The target is a WYL domain-containing protein from Thermicanus, possibly a single domain of it.

Target sequence: MRVLLRKALSQQRPIEVIYLDEKGLLTQRVIQVYHFDETHLFGYCFLRREPRTFRLDRILAMTETGKKRSKKIPV

Starting antibody Fv, each chain numbered sequentially: VH: QVQLVQSGAEVKKPGSSVKVSCKASGYTFTGLVIHWVRQAPGQGLEWMGWIVINTGTTQYNEKFKGRVTITADKSTSTAYMELSSLRSEDTAVYYCARFGGLTFYWGQGTTVTVSS VL: DIQMTQSPSSLSASVGDRVTITCKASQNIDDVLAWYQQKPGKAPKSLISSASTLQSGVPSRFSGSGSGTDFTLTISSLQPEDFATYFCQQLLTGSTTFGQGTKVEIK

Modelled complex:
């Protein structure tokens, strides 16, 4: 996770995550990373269209998008 | 550990502009986000905006209606906050702060006095 | 935007007293809340992050609790050096906001 976050930050590329919110709902999010530490990341959330803080322990999956965030996810 | 050092105190006339600097020293791979917060005499803390040093990405408090401009020089890890069309109510201590560990680490503050 | 409301706005207490300061968010901010101490003429000092995580070098008489909308800062045994103003802050959103402050005076 930290290696991928450092790579995303240095390359200025969004990541795609599966995030468990406070109400226990799973959501898929694309995030442009601005900052991270041991427990949290701060970035622009394309789902919410705003900068937000995310708990790392609520990220269930993380991948590099490499390209885009506004396109429909292929089936 | 990142440390923040701000530029010195300023005395300005109404209608002028002020530009305060905030130099971050130390090393980080985790991204450097600098916030600006002001505090008028006897008042609370008022968030003004933030910048990502390496990309120049910003968000502003809409209260300032374009009077605030936050910039950065990534080669020196320095953020700048410029406030234009100064009024007497802009007299305050202006702080920069680094975001990290879900808290702020504050610079020493820069006193800006706006008087005729 | 998320509003942060502290209470009380001021209090007076004696050395050794237990002091409790509360902070209420206008909407759920999870645990993304910080507490600061500010002495006259000085920058704020971080006391607590993530609602309850004590910052390095902060005395153990300070503690924080809460999540969601209701948060508490507690000083278990007030000391003379704890005379200060205390602020809470939500950091969930990029448009971060502060409580109005609580001034603690020593009798």
């Amino acid at each position: 996770m930290r290696v991928l976050l450092r790579k995303a930050l240095s390359q200025q590329r969004p990541i795609e995550v599966i995030y468990l919110d406070e109400k226990g709902l799973l959501t898929q999010r694309v995030i442009q990373v601005y900052h991270f530490d041991e427990t949290h990341l701060f970035g622009y959330c394309f789902l919410r269209r705003e900068p937000r803080t995310f708990r790392l322990d609520r990220i269930l999956a993380m991948t590099e998008t490499g390209k885009k965030r506004s396109k429909k996810i292929p089936v | 550990q990142v440390q923040l050092v701000q530029s010195g105190a300023e005395v300005k006339k109404p209608g002028s502009s002020v530009k305060v600097s905030c130099k971050a020293s130390g090393y980080t791979f985790t991204g450097l986000v600098i916030h600006w917060v002001r505090q008028a005499p006897g008042q609370g803390l008022e968030w003004m905006g933030w910048i990502v040093i390496n990309t120049g990405t910003t968000q502003y408090n809409e209260k300032f209606k374009g009077r605030v401009t936050i910039t950065a020089d990534k080669s020196t890890s320095t953020a700048y906050m410029e406030l234009s069309s100064l009024r007497s109510e802009d007299t305050a201590v202006y702080y920069c702060a680094r975001f990290g560990g879900l808290t702020f680490y504050w610079g020493q503050g820069t006193t800006v006095t706006v008087s005729s | 935007d998320i509003q942060m409301t502290q209470s009380p706005s001021s209090l007076s207490a004696s050395v050794g007293d237990r002091v409790t300061i509360t902070c209420k968010a206008s909407q759920n901010i999870d645990d993304v809340l910080a507490w600061y101490q500010q002495k006259p003429g000085k920058a704020p000092k971080s006391l607590i992050s993530s609602a309850s995580t004590l910052q390095s070098g902060v005395p153990s008489r300070f503690s924080g609790s809460g999540s969601g909308t209701d948060f508490t800062l507690t000083i278990s045994s007030l000391q003379p050096e704890d005379f200060a103003t205390y602020f809470c802050q939500q950091l969930l959103t990029g448009s971060t906001t502060f409580g109005q402050g609580t001034k603690v005076e020593i009798k």

All structures and binding outcomes here are computed predictions, not experimental measurements.

Round 1 changes L to A at position H:32 and T to H at position H:57 (H: and L: mark the binder's heavy and light chains; unprefixed residues are the target's). H:L32 has no lasting target contact, and H:T57 rests on Y34. With these changes, the binder is predicted to grip far worse than the starting design, which remains the reference. No reliable complex emerges, so contacts cannot explain the loss.

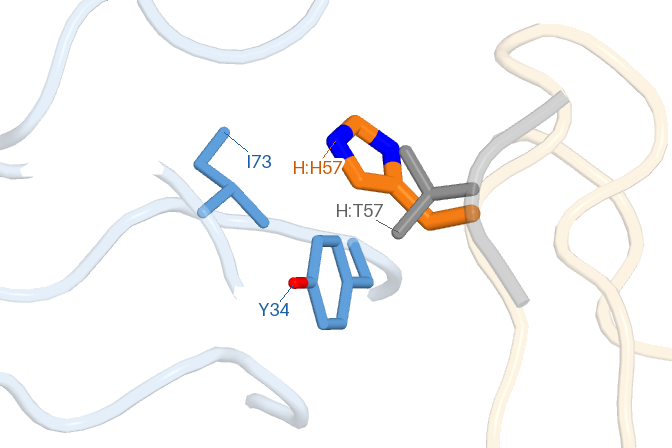
T to H at position H:57 near target Y34 and I73, with the old side chain gray, the new orange and target residues blue. These views use one predicted model apiece and draw its polar contacts as dashes; the description keeps to bonds found in a majority of the models.

Round 2 changes G to N at position H:31 and G to F at position L:94. These glycines hydrogen-bond through their backbones to H35 and P51, respectively. The pair is a large loss for predicted binding. The binder's placement becomes uncertain; where the backbone approaches so closely, a side chain may not fit.

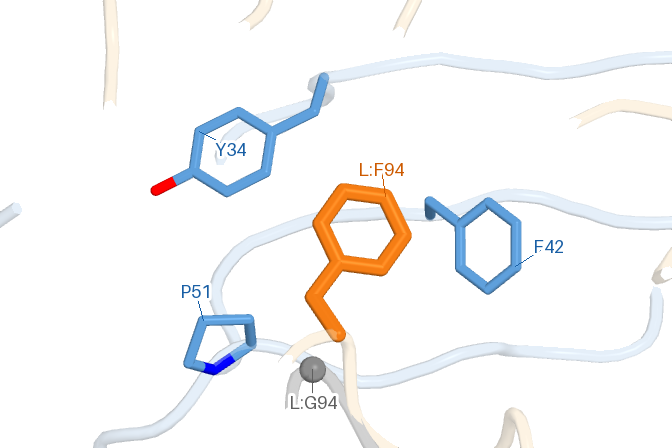
G to F at position L:94, with target Y34, F42 and P51.

Round 3 changes V to Y at position L:32, which lies against T53, and S to K at position L:50, which grazes H40. As a result, predicted affinity holds, and the reference stays. L:Y32 hydrogen-bonds to Y19 and the R55 backbone, and L:K50 to T39. L:D31 loses its salt bridge to R55, perhaps offsetting these additions.

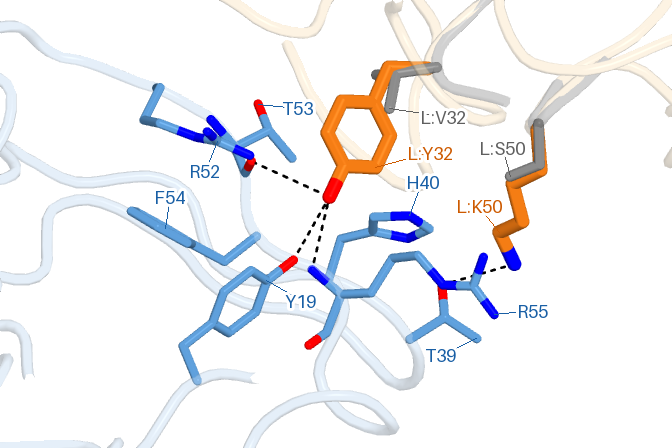
V to Y at position L:32 and S to K at position L:50, with target Y19, T39, H40, T53 and R55.

Round 4 changes T to R at position H:55 in CDR-H2 and L to Q at position H:102 in CDR-H3. The old residues contact Q12 and H40, respectively. Should both changes be made, recognition is predicted to improve, and this design becomes the reference. H:R55 lies along Q32 and Y34 and hydrogen-bonds to Q12 and the V75 backbone. H:Q102 keeps H40 and bonds to D37, while L:D31 trades R55 for H40. Either new polar side chain could account for the gain.

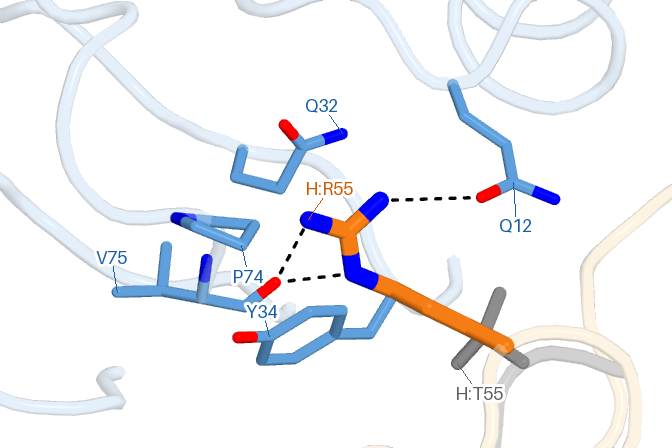
T to R at position H:55, with target Q12, Q32, Y34 and V75.

Round 5 changes W to L at position H:50, which covers Y34, F42 and P51, and R to S at position H:55, which spans Q12, Q32, Y34 and V75. With these changes, the modelled binder grips worse. H:L50 retains only F42, and H:S55 just brushes Q12. Both smaller side chains probably leave too much surface uncovered.

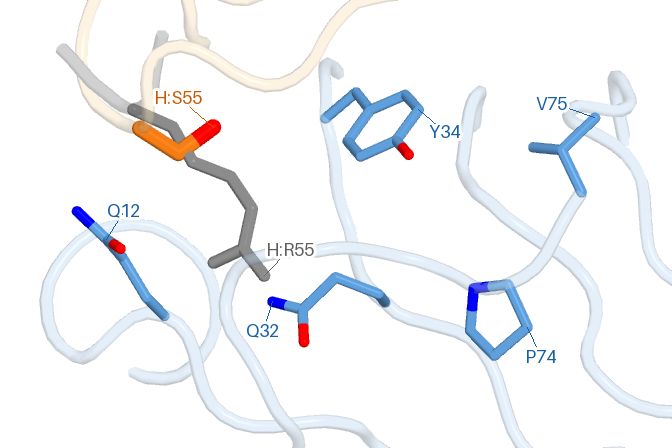
R to S at position H:55, with target Q12, Q32, Y34 and V75.

Round 6 changes R to L at position H:55, the partner of Q12 and V75, and S to D at position L:50, at the edge of H40. This is a loss for predicted binding. H:L55 touches Q12 and Y34 but cannot replace arginine's hydrogen bonds, a plausible cause. L:D50 makes only faint contacts, and L:D31 loses its bond to H40.

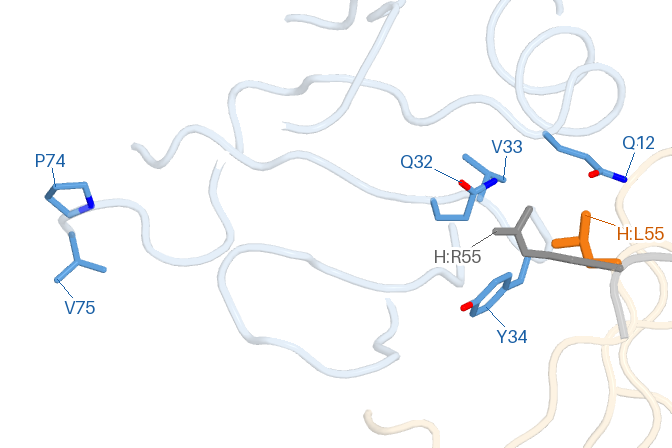
R to L at position H:55, with target Q12, Q32, Y34 and V75.

Round 7 changes V to A at position L:32, against T53, and L to M at position L:92, which touches R52 and pairs with the T53 backbone. As a result, computed affinity is about unchanged, and the reference stays. Both side-chain contacts disappear, but the backbone bond survives, suggesting that it matters more.

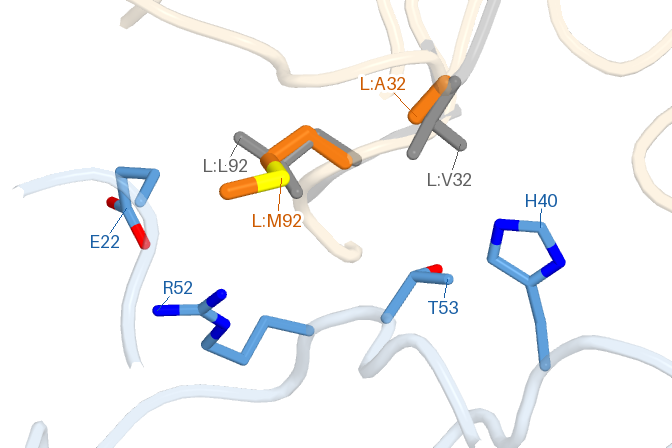
L to M at position L:92 and V to A at position L:32, with target R52 and T53.

Round 8 changes N to R at position L:28 and S to T at position L:50, which skim E22 and H40, respectively. Should these changes be made, recognition is expected to continue much as before, so neither is kept. L:R28 forms a salt bridge with E22, L:T50 settles against H40, and L:D31 regains R55. The bridges may be too exposed to water to add much.

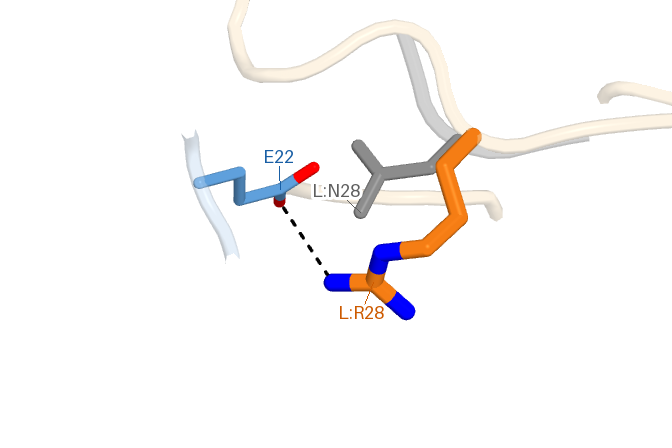
N to R at position L:28, with target E22.

Round 9 changes V to F at position H:33, against Y34, and N to D at position L:28, near E22. With this pair, the binder is predicted to grip worse. H:F33 contacts H35 and F42, while H:T30 and H:G31 lose their backbone bonds to the H35–F36 strand. The ring may pry CDR-H1 away, and L:D28 may be repelled by E22.

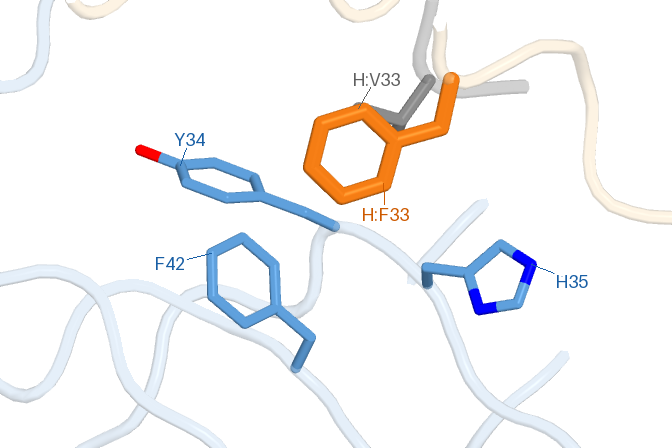
V to F at position H:33, with target Y34, H35 and F42.

Round 10 changes T to Y at position H:30, which rests on F36 and bonds through its backbone to H35 and F36, and Q to H at position H:102, which bonds to D37 and touches H40. Together they are a large loss for modelled binding. H:Y30 preserves those contacts, whereas H:H102 leaves D37 for H40 and T53. The contacts do not explain so steep a drop.

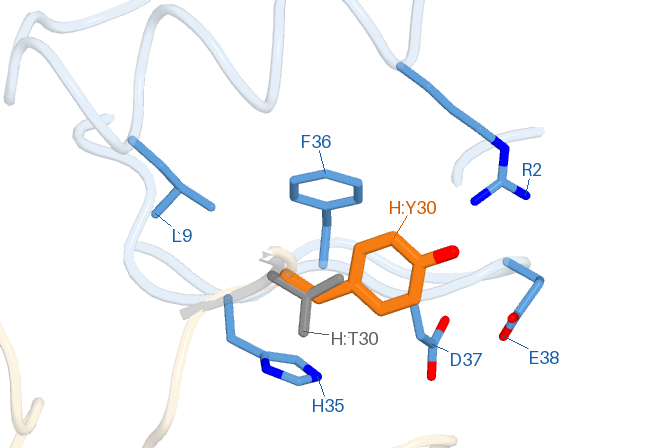
T to Y at position H:30, with target R2, L9, H35 and F36.

Round 11 changes G to Y at position H:31, backbone-bonded to H35, and S to A at position L:50, marginally touching H40. As a result, predicted affinity decreases sharply. No dependable binding arrangement is found. Since L:50 accepts other residues and round 2 also replaced H:G31, crowding at this glycine is the likelier cause.

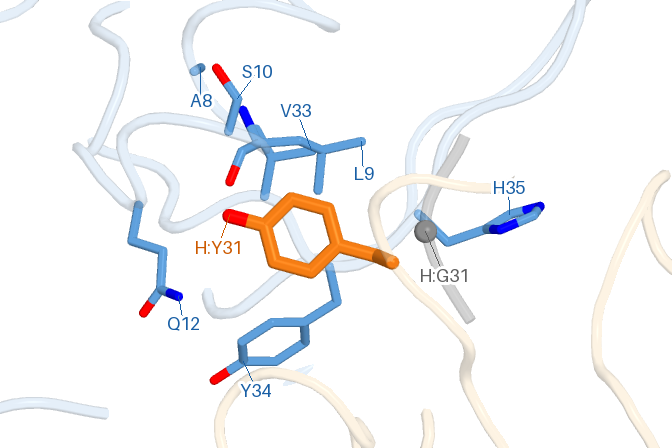
G to Y at position H:31, overlaid on the earlier design's pose, with target L9, Y34 and H35.

Round 12 changes R to V at position H:55, the link to Q12 and V75, and Q to M at position H:102, the link to D37 and H40. Should both be made, recognition is predicted to deteriorate greatly. H:V55 touches only Q12, H:M102 contacts H40 and T53, and H:F29 leaves R6. Losing the hydrogen bonds of both side chains together probably contributes.

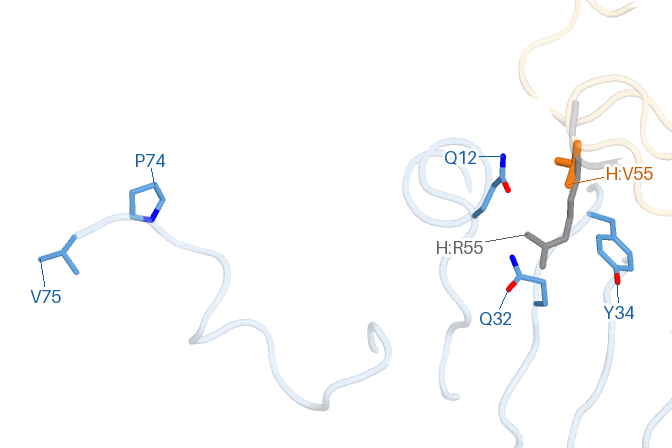
R to V at position H:55, with target Q12, Q32, Y34 and V75.

Round 13 changes F to I at position H:99, against H35 and F42, and D to S at position L:31, hydrogen-bonded to H40. With these changes, the computed grip is far worse. H:I99 keeps H35 but loses F42, L:S31 only grazes E22, and H:Q102 releases D37. The aromatic ring, the carboxylate or both may be needed.

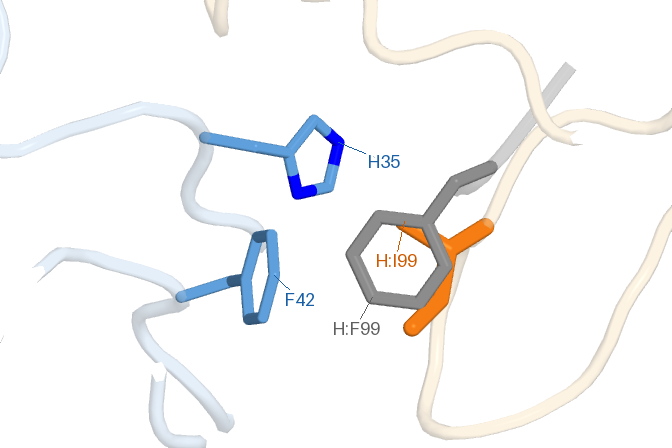
F to I at position H:99, with target H35 and F42.

Round 14 changes D to G at position L:30, salt-bridged to R58, and L to Y at position L:91, backbone-bonded to T53. The combination is a large loss for predicted binding. The complex cannot be modelled with confidence; the missing charge and the bulkier ring are both possible causes.

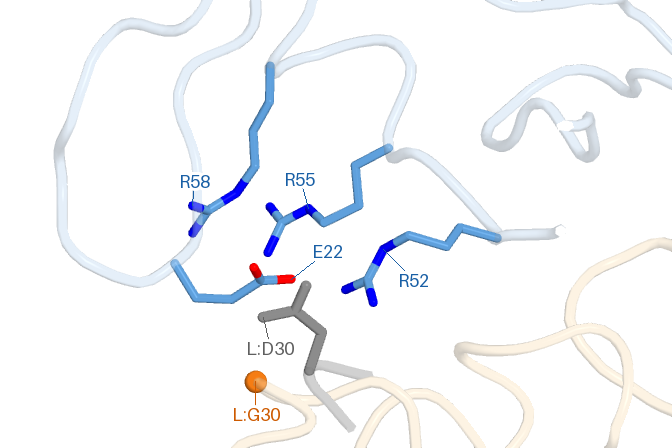
D to G at position L:30, with target E22, R55 and R58.

Round 15 changes R to K at position H:55, bonded to Q12 and V75, and S to N at position L:50, beside H40. As a result, expected affinity decreases. H:K55 keeps Y34 and the V75 bond but loses Q12 and Q32, while L:N50 remains peripheral. Positive charge alone seems insufficient: arginine's branched tip can bond in several directions at once.

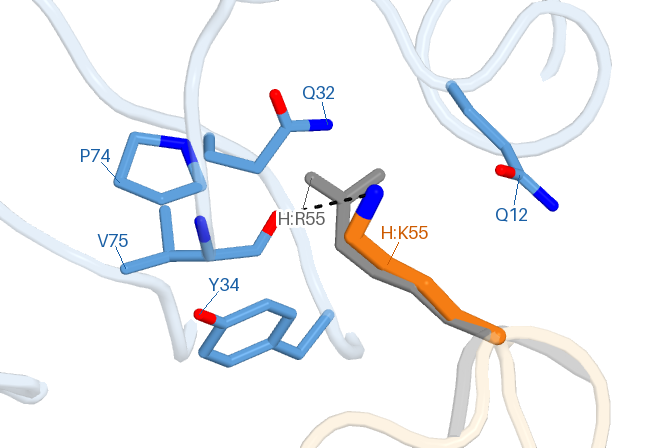
R to K at position H:55, with target Q12, Q32, Y34 and V75.

Round 16 changes G to E at position H:100, in slight contact with H35, and V to S at position L:32, against T53. Should these changes be made, predicted recognition improves, giving a new reference. H:E100 only skirts H35 and D37, L:S32 loosens contact with T53, and L:L92 leaves R52. These contacts do not explain the gain.

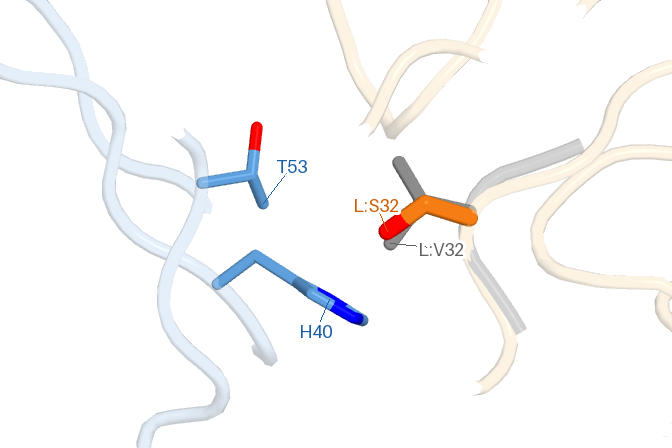
V to S at position L:32, with target H40 and T53.

Round 17 changes G to S at position H:101, which brushes H35 and D37, and Q to G at position H:102, which bonds to D37 and touches H40. With this pair, the binder is predicted to grip better, and it becomes the reference. H:S101 hydrogen-bonds to D37 through both backbone and side chain, and to T39, while H:G102 scarcely reaches H40. Serine appears to take over the D37 anchor, with glycine perhaps making room.

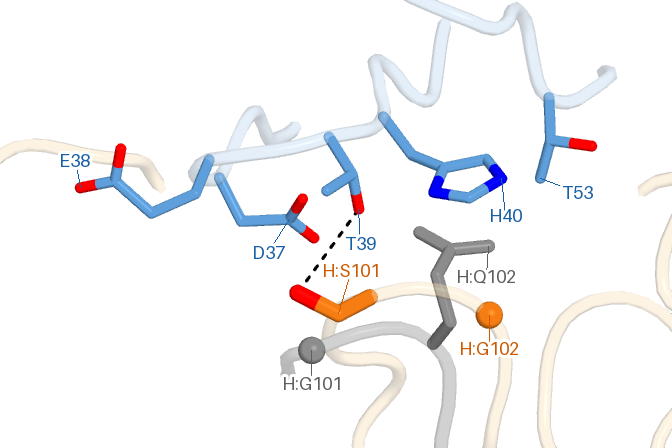
G to S at position H:101 and Q to G at position H:102, with target D37, T39 and H40.

Round 18 changes D to T at position L:30, which touches E22 and pairs with R58, and T to I at position L:93, lightly touching E50, P51 and R52. This is a large loss for computed binding. No reliable complex results. Round 14 also removed L:D30, implicating its salt bridge, although neither round isolates it.

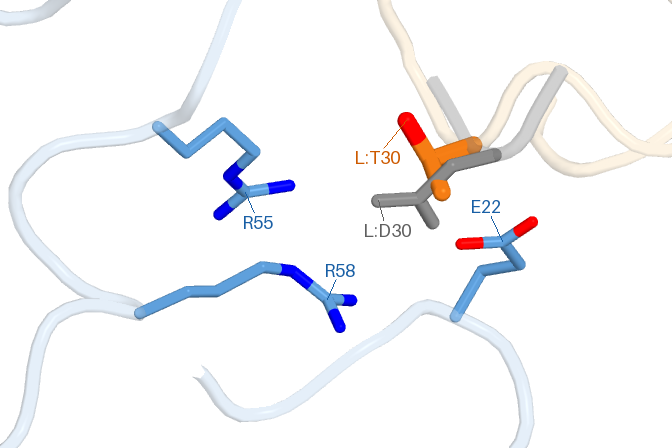
D to T at position L:30, with target E22, R55 and R58.

The best design, from round 17, carries H:R55, H:E100, H:S101, H:G102 and L:S32. Its interface is confidently modelled, and it is predicted to bind far better than the start.

Final sequence: VH: QVQLVQSGAEVKKPGSSVKVSCKASGYTFTGLVIHWVRQAPGQGLEWMGWIVINRGTTQYNEKFKGRVTITADKSTSTAYMELSSLRSEDTAVYYCARFESGTFYWGQGTTVTVSS VL: DIQMTQSPSSLSASVGDRVTITCKASQNIDDSLAWYQQKPGKAPKSLISSASTLQSGVPSRFSGSGSGTDFTLTISSLQPEDFATYFCQQLLTGSTTFGQGTKVEIK

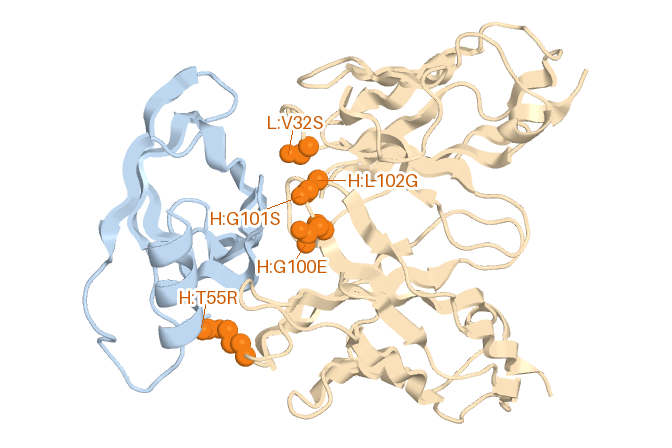
The final complex, with the target pale blue, the binder pale orange and side chains that differ from the start as orange spheres.

The predictions favor a binder that hydrogen-bonds to the target's strands through its backbone: H:T30 and H:G31 at H35 and F36, and L:L91, L:L92 and L:G94 at T53 and P51. They favor aromatic cover from H:W50 over Y34, F42 and P51 and from H:F99 over H35. Polar anchors complete the site: arginine at H:55 for Q12 and V75, a small hydroxyl side chain at H:101 beside H:G102 for the D37–T39 loop, and aspartates at L:30 and L:31 for R58 and R55. Extra contacts from L:28, L:32 and L:50 bring no evident benefit. Although every change comes paired with another, the predictions argue against adding bulk at H:31, H:33 or L:94, shrinking the aromatics, replacing H:R55 or removing either aspartate.